The target was a DUF1854 domain-containing protein from Pseudomonadota: MTDWRLRESTQGKLALYKGEELVADRVMPVLAFPFSAPNESISIVDEYSKELAWLDRLDQLDAGSQAVVKDYLAVREFRPTVLRITSVSTYSTPSIWTLETDKGSCKFELPTDESIRRLGGSRLVLTHANGMQFIIEDLLALDARSRQILARFMA

The starting binder was a 66-residue minibinder: SEREAFEREFERARREHQRLHREAQDALRAAGGDEEAREELQELLLFLRRLAQLLDSIEFAFEASQ

Predicted structure:
């Protein structure tokens, strides 16, 4: 439907084409509504955050481009990255946490202690009561308060 | 209900944002080589993207509290 096309490029970025013409080779997709509408309202931005293309829906792309965008987002955008835990409502579950993430500040409901899972090393996944997942890339790189809060919930 | 009222207002805001974003994109395409206009429109587009993400995080936080 659209003549925008996305291909893999070097350094973990994508290349944007209009038809067969390369427009830029260091672009990334950015979702406007990552939680409520992950398959629509997609901005393709360059390394200076300038919007080079806009997609109303992911399914407007050909199948190859859709796969490239989905693979990129699955690694980097589908799970908000936790930057800080600023507060918790209680130290027993269920607990409401206030998080700062790379997608903005939000409240997160931790339903049980089992919803904090270690993926190996210092990487954690937090699973919201509604099933949405948040990633802590490196527990040891978090600020002292965030680490103290996590230590209270982890065995 | 309060939940239904919130969901209606969220969807209204989302549709309004999508309309404004599309209009800004149309304006950017029409600006041609006017560099000052293009810079202003790119700043508007960046603002709209950040506003949408904020709106989405607010909706997510509301749903999480229900």
């Amino acid at each position: 439907m659209t003549d925008w096309r996305l291909r893999e490029s070097t350094q973990g970025k994508l290349a944007l084409y209009k038809g067969e013409e390369l427009v830029a080779d260091r672009v990334m997709p950015v979702l406007a509504f990552p939680f409520s509408a992950p398959n629509e309202s997609i901005s393709i931005v360059d390394e200076y955050s300038k919007e080079l293309a806009w997609l109303d829906r992911l399914d407007q792309l050909d199948a190859g481009s859709q796969a490239v965008v989905k693979d990129y987002l699955a690694v980097r955008e589908f799970r908000p990255t936790v930057l800080r835990i600023t507060s918790v409502s209680t130290y027993s579950t269920p607990s409401i946490w206030t998080l700062e993430t790379d997608k903005g500040s939000c409240k997160f409901e931790l339903p049980t202690d089992e919803s904090i899972r270690r993926l190996g090393g210092s990487r954690l996944v937090l699973t919201h009561a509604n099933g949405m997942q948040f990633i802590i890339e490196d527990l040891l790189a978090l600020d002292a308060r965030s680490r103290q809060i996590l230590a209270r919930f982890m065995a | 209900s309060e939940r239904e009222a919130f969901e209606r207002e969220f969807e209204r805001a989302r549709r309004e944002h999508q309309r404004l974003h599309r209009e800004a994109q149309d304006a950017l395409r029409a600006a041609g080589g006017d560099e000052e206009a293009r810079e202003e429109l790119q700043e508007l587009l960046l603002f709209l993207r950040r506003l949408a993400q904020l709106l989405d995080s607010i909706e997510f936080a509301f749903e999480a509290s229900q």

The site combined strands, including the target's E51 to W54, with a loop running from A32 through F33, P34 and F35 to A37. The binder laid two helices across both, and the end of helix 2 reached the target's C106, H128, M132 and F134. All structures and effects described here came from computation, not from experiment. Each design was compared with its parent, the best binder up to that point.

There was reason to expect that R49T, in helix 2, would make binding much weaker. The arginine had formed a salt bridge with the target's E51, hydrogen-bonded to the backbone of S49 and rested against S43. Threonine is uncharged and probably too short to reach these partners, although the variant could not be placed reliably on the target.

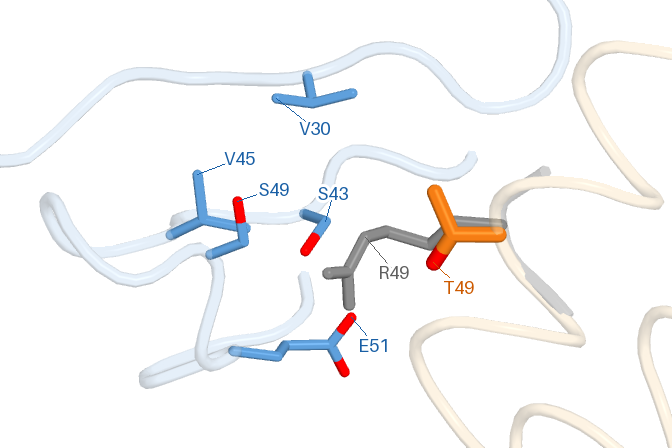
R49T laid onto the parent's pose, with the old side chain gray, the new one orange, and target residues V30, S43, V45, S49 and E51 blue. Each close-up shows one of several predicted models, with close polar atoms joined by dashes; some don't hold up in repeat predictions, and the text doesn't count them.

With L55T, in helix 2, the binder was predicted to hold the target about as firmly. The leucine had only grazed the target's F33, and threonine made no lasting contact, so there seemed to be little to lose. The substitution was not kept.

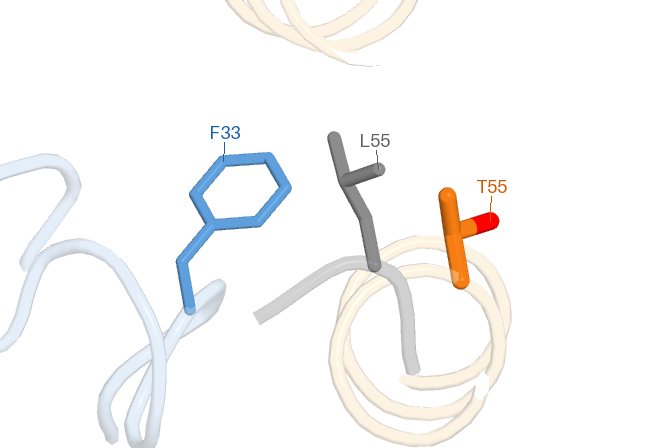
L55T beside the target's F33.

In silico, the affinity of the H21M variant declined relative to the parent. This helix 1 histidine had hydrogen-bonded to the target's E51 while lying against W54. Methionine preserved only the W54 contact, suggesting that the polar bond mattered. The binder's H17 and R49 also came away from the target's F33 and S43, respectively.

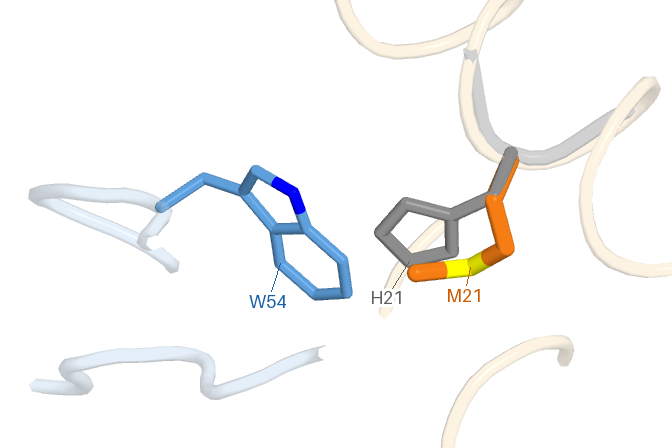
H21M beside the target's W54, with the parent laid onto the new pose.

When H21F was introduced instead, modelled binding was greatly weakened. Phenylalanine also met the target's W54 without bonding to E51, so a ring alone apparently could not replace histidine. Further along helix 1, F10 lost the target's S36 and R14 lost F33 and E40, which may explain the larger drop.

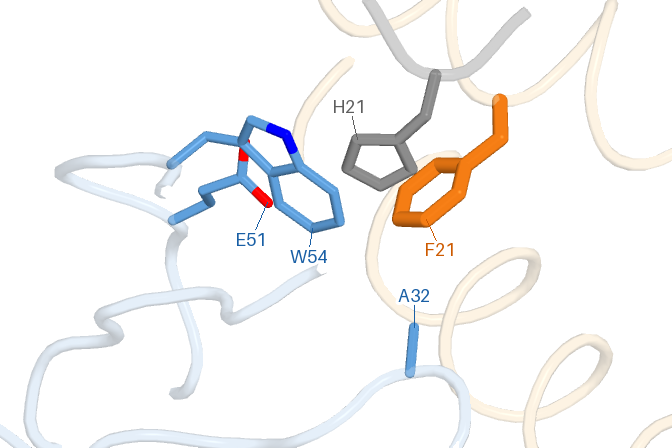
H21F among the target's A32, E51 and W54.

Variant R49Q was predicted to be strongly affinity-lowering. No dependable bound arrangement emerged, so its contacts could not be read. Glutamine is fairly long and can donate hydrogen bonds, but it lacks arginine's full reach and the charge that had paired with the target's E51, a plausible cause of the loss.

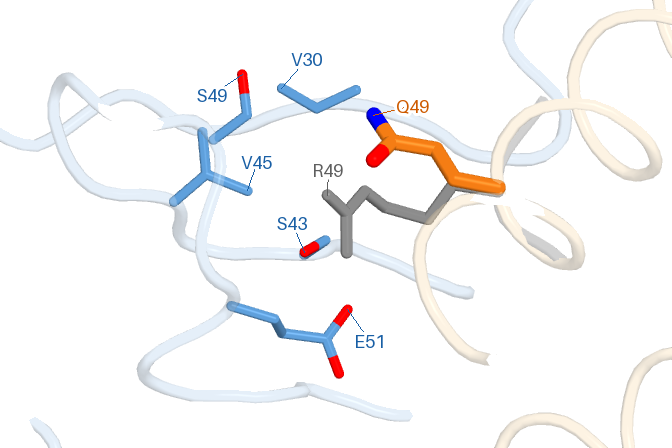
R49Q laid onto the parent's pose, near the target's V30, S43, V45, S49 and E51.

F10V, in helix 1, was expected to make binding weaker. Phenylalanine had leaned on the target's S36, whereas the smaller valine found no stable partner. The binder shifted, and its R14, H17 and Q18 lost their respective contacts with the target's E40, F33 and S41. The large side chain may have helped seat this helix.

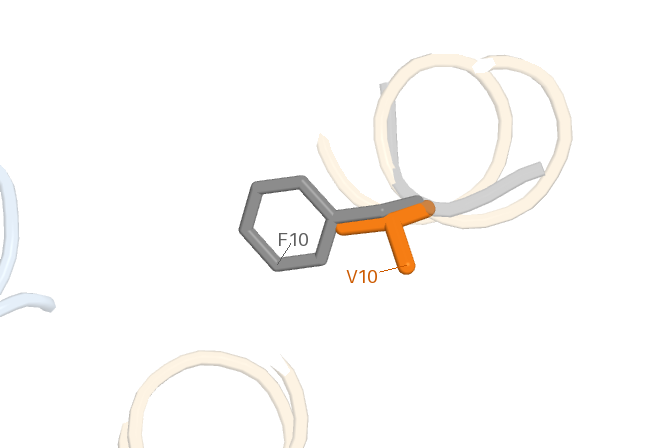
F10V, with the parent laid onto the new pose and no target residue close enough to draw.

With A52W, in helix 2, the modelled binder held the target far less firmly. Alanine had fitted against the target's A32 and F33, while tryptophan met only F33. The binder moved, and the backbone hydrogen bond between its Q53 and the target's A32 was among the contacts lost. There was probably no room for such bulk against the loop.

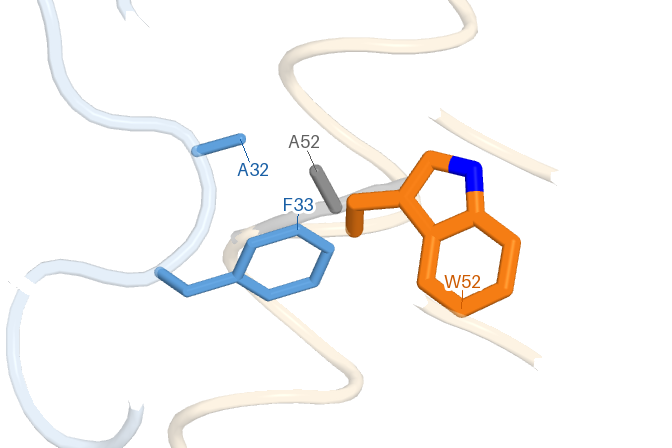
A52W near the target's A32 and F33, with the parent laid onto the new pose.

The computed affinity of the Q25Y variant improved over the parent. In helix 1, glutamine had hydrogen-bonded to the target's E51 and touched W54. Tyrosine lay along E51, L52, A53 and W54 and bonded to the backbone of L52. A broad ring with a polar tip seemed well suited to this strand, and the design became the parent.

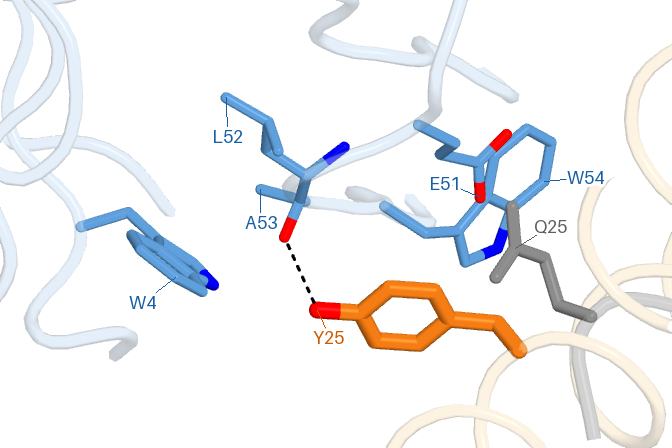
Q25Y with the target's W4, E51, L52, A53 and W54.

When L28E was introduced into helix 1 of the new parent, predicted binding was essentially unchanged. Leucine had only brushed the target's E51, and glutamate formed nothing persistent. The binder's R29 gained a hydrogen bond to the backbone of the target's L52, while Y25 stopped packing against that residue. The parent was retained.

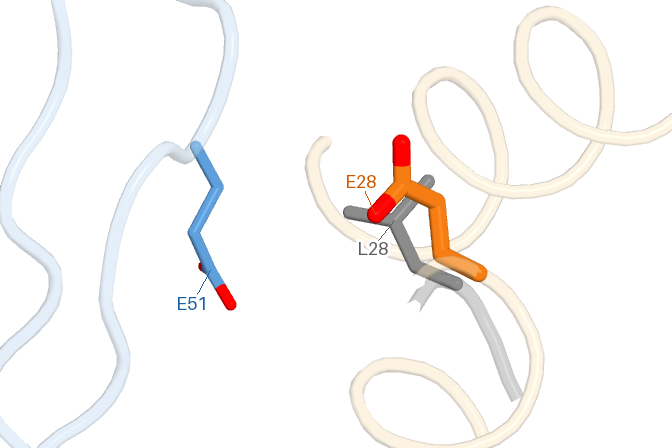
L28E beside the target's E51.

Variant Q42R, in helix 2, was computed to be strongly affinity-lowering. Glutamine had rested against the target's K50 and E51 and hydrogen-bonded to the E51 backbone. Arginine gave up that bond and put a positive charge next to K50, and the binder's R49 lost its salt bridge with E51. Repulsion and lost polar bonds probably outweighed new contacts from the binder's E59 and E63 to the target's F35.

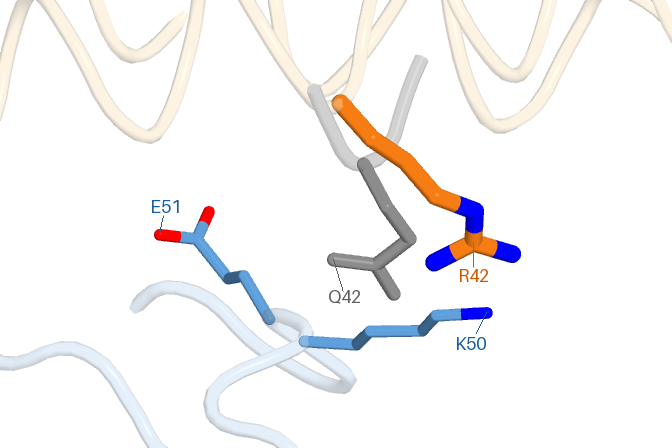
Q42R beside the target's K50 and E51.

There was reason to expect that L54A would make binding neither stronger nor weaker. Neither leucine nor alanine engaged the target consistently from this helix 2 position, in keeping with that result. The substitution was not carried forward.

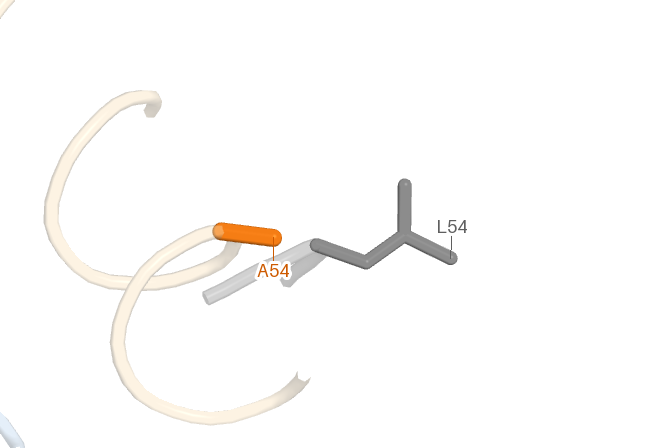
L54A, with no target residue near enough to show.

With A52G, the binder was predicted to hold the target about as firmly as the parent, which stayed in place. Glycine only skimmed the target's A32 and F33, where alanine had made fuller contact. Taken with A52W, this suggested that being small mattered more here than the packing of alanine's methyl group.

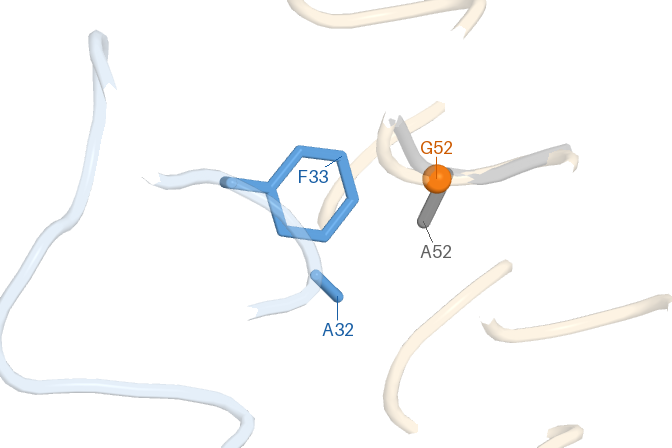
A52G near the target's A32 and F33, with the parent laid onto the new pose.

In silico, the R49H variant's affinity declined relative to the parent. The salt bridge to the target's E51 and the bond to the S49 backbone were lost. Histidine instead settled against the target's V30 and A32 and hydrogen-bonded to the L31 backbone. These contacts may have made the loss milder than with threonine or glutamine, though those were tested in an earlier parent.

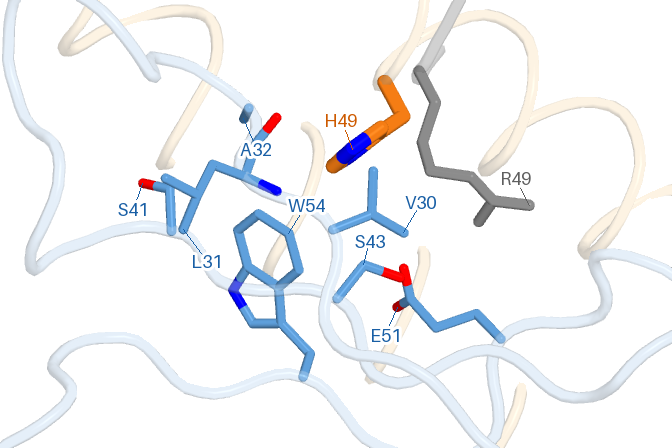
R49H among the target's V30, L31, A32, S43 and E51.

When E59Y was introduced into helix 2, modelled binding improved. Glutamate had scarcely reached the target's S36, whereas tyrosine lay against both F35 and S36. Its aromatic ring probably offered a better surface to the loop's phenylalanine. This design, carrying Q25Y/E59Y, became the parent.

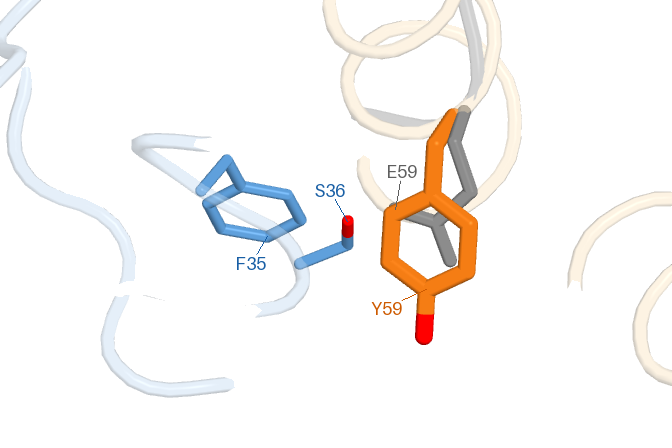
E59Y beside the target's F35 and S36, with the parent laid onto the new pose.

Variant H17Y, in helix 1, was predicted to be affinity-preserving. Histidine had touched the target's F33, and tyrosine added A32 and W54. However, the binder's Y25 and Y59 lost their packing against the target's L52 and F35, respectively, so gains and losses may have cancelled. The substitution was not kept.

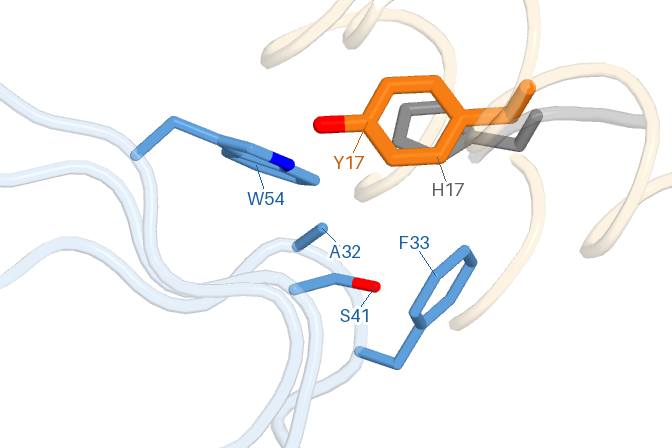
H17Y among the target's A32, F33, S41 and W54.

R15Q, also in helix 1, was expected to make binding neither stronger nor weaker. Neither side chain had a lasting partner on the target, so the charge appeared dispensable. The parent was unchanged.

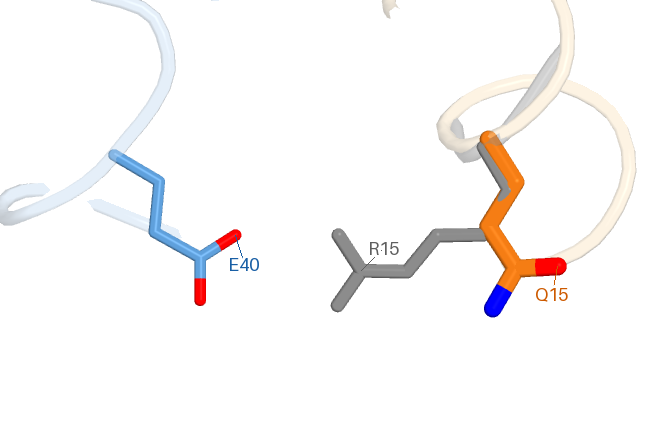
R15Q with the target's E40.

With R14L, in helix 1, the modelled binder held the target about as firmly. Arginine had contacted the target's F33 and A37 and formed a salt bridge with E40, while leucine kept only F33. That salt bridge seemed to add little, or leucine's nonpolar contact made up for it. The parent kept its arginine.

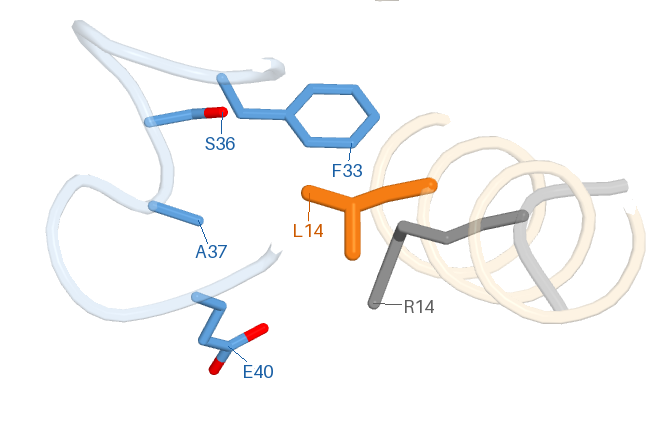
R14L among the target's F33, S36, A37 and E40.

The computed affinity of the A64M variant was on par with the parent. Near the end of helix 2, alanine had touched the target's C106, and methionine reached H128 as well. The contacts did not explain why this brought no gain, and the substitution was not retained.

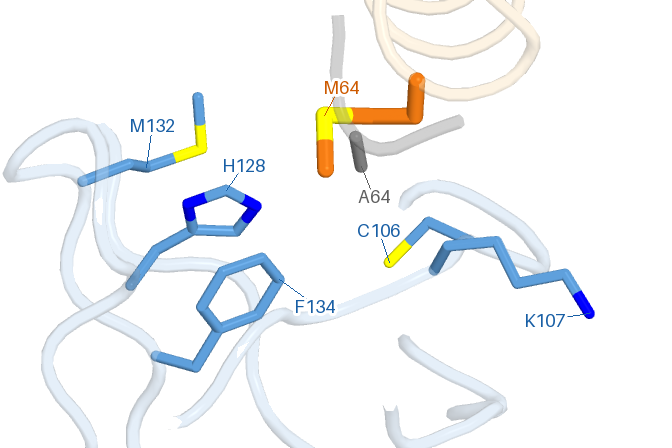
A64M near the target's C106, K107, H128, M132 and F134.

When R15N was introduced, predicted binding was left essentially unchanged, and the parent stood. Like arginine and glutamine, asparagine made no sustained contact with the target, again suggesting that this position lay outside the working interface.

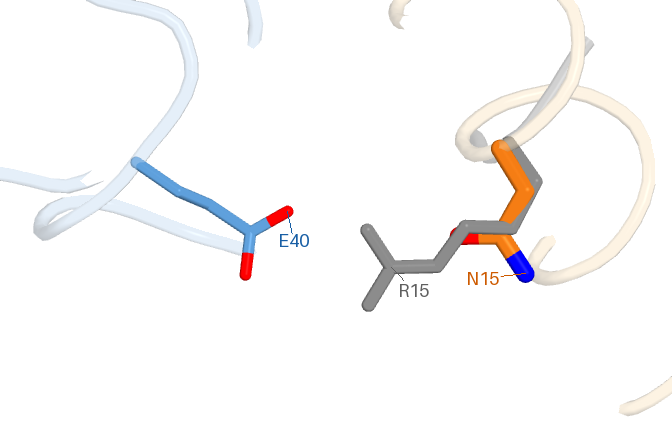
R15N with the target's E40.

The best design overall carried Q25Y/E59Y and was predicted to bind far better than the starting binder, with a confidently modelled interface: SEREAFEREFERARREHQRLHREAYDALRAAGGDEEAREELQELLLFLRRLAQLLDSIYFAFEASQ

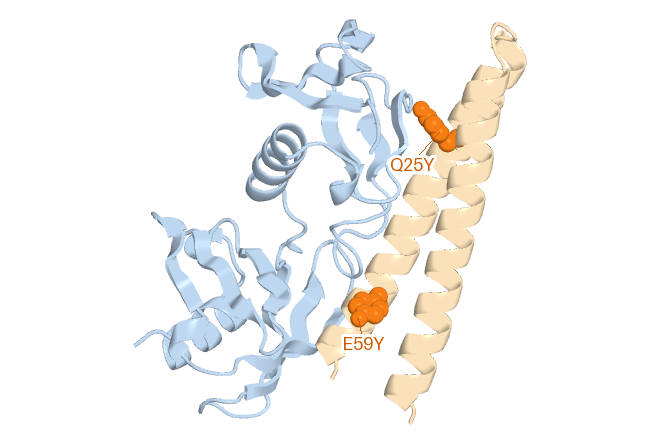
The final complex, with the target pale blue, the binder pale orange and the Q25Y/E59Y side chains as orange spheres.

For this target, the predictions favored aromatic side chains at two binder positions: tyrosine at 25, along the target's E51 to W54 strand, and tyrosine at 59, against F35 and S36 of the loop. Around the target's E51 they favored specific polar partners, namely the binder's H21 for a hydrogen bond, R49 for a salt bridge and neutral Q42 for a bond to the backbone. They also favored a large phenylalanine over valine at binder position 10, and a small alanine or glycine at 52. The binder's Q53 and D56 bonded to the target's backbone between L31 and S36, and its F60 sat among the target's F35, P80, M132 and F134, but these positions were never varied.

The changes to avoid, by the same predictions, were a positive charge at binder position 42 beside the target's K50, bulk at 52, a nonpolar side chain at 21, and a shorter side chain at 10 or 49. The substitutions tried at binder positions 14, 15, 17, 28, 54, 55 and 64 made little difference to predicted binding, even where the new side chain touched more of the target.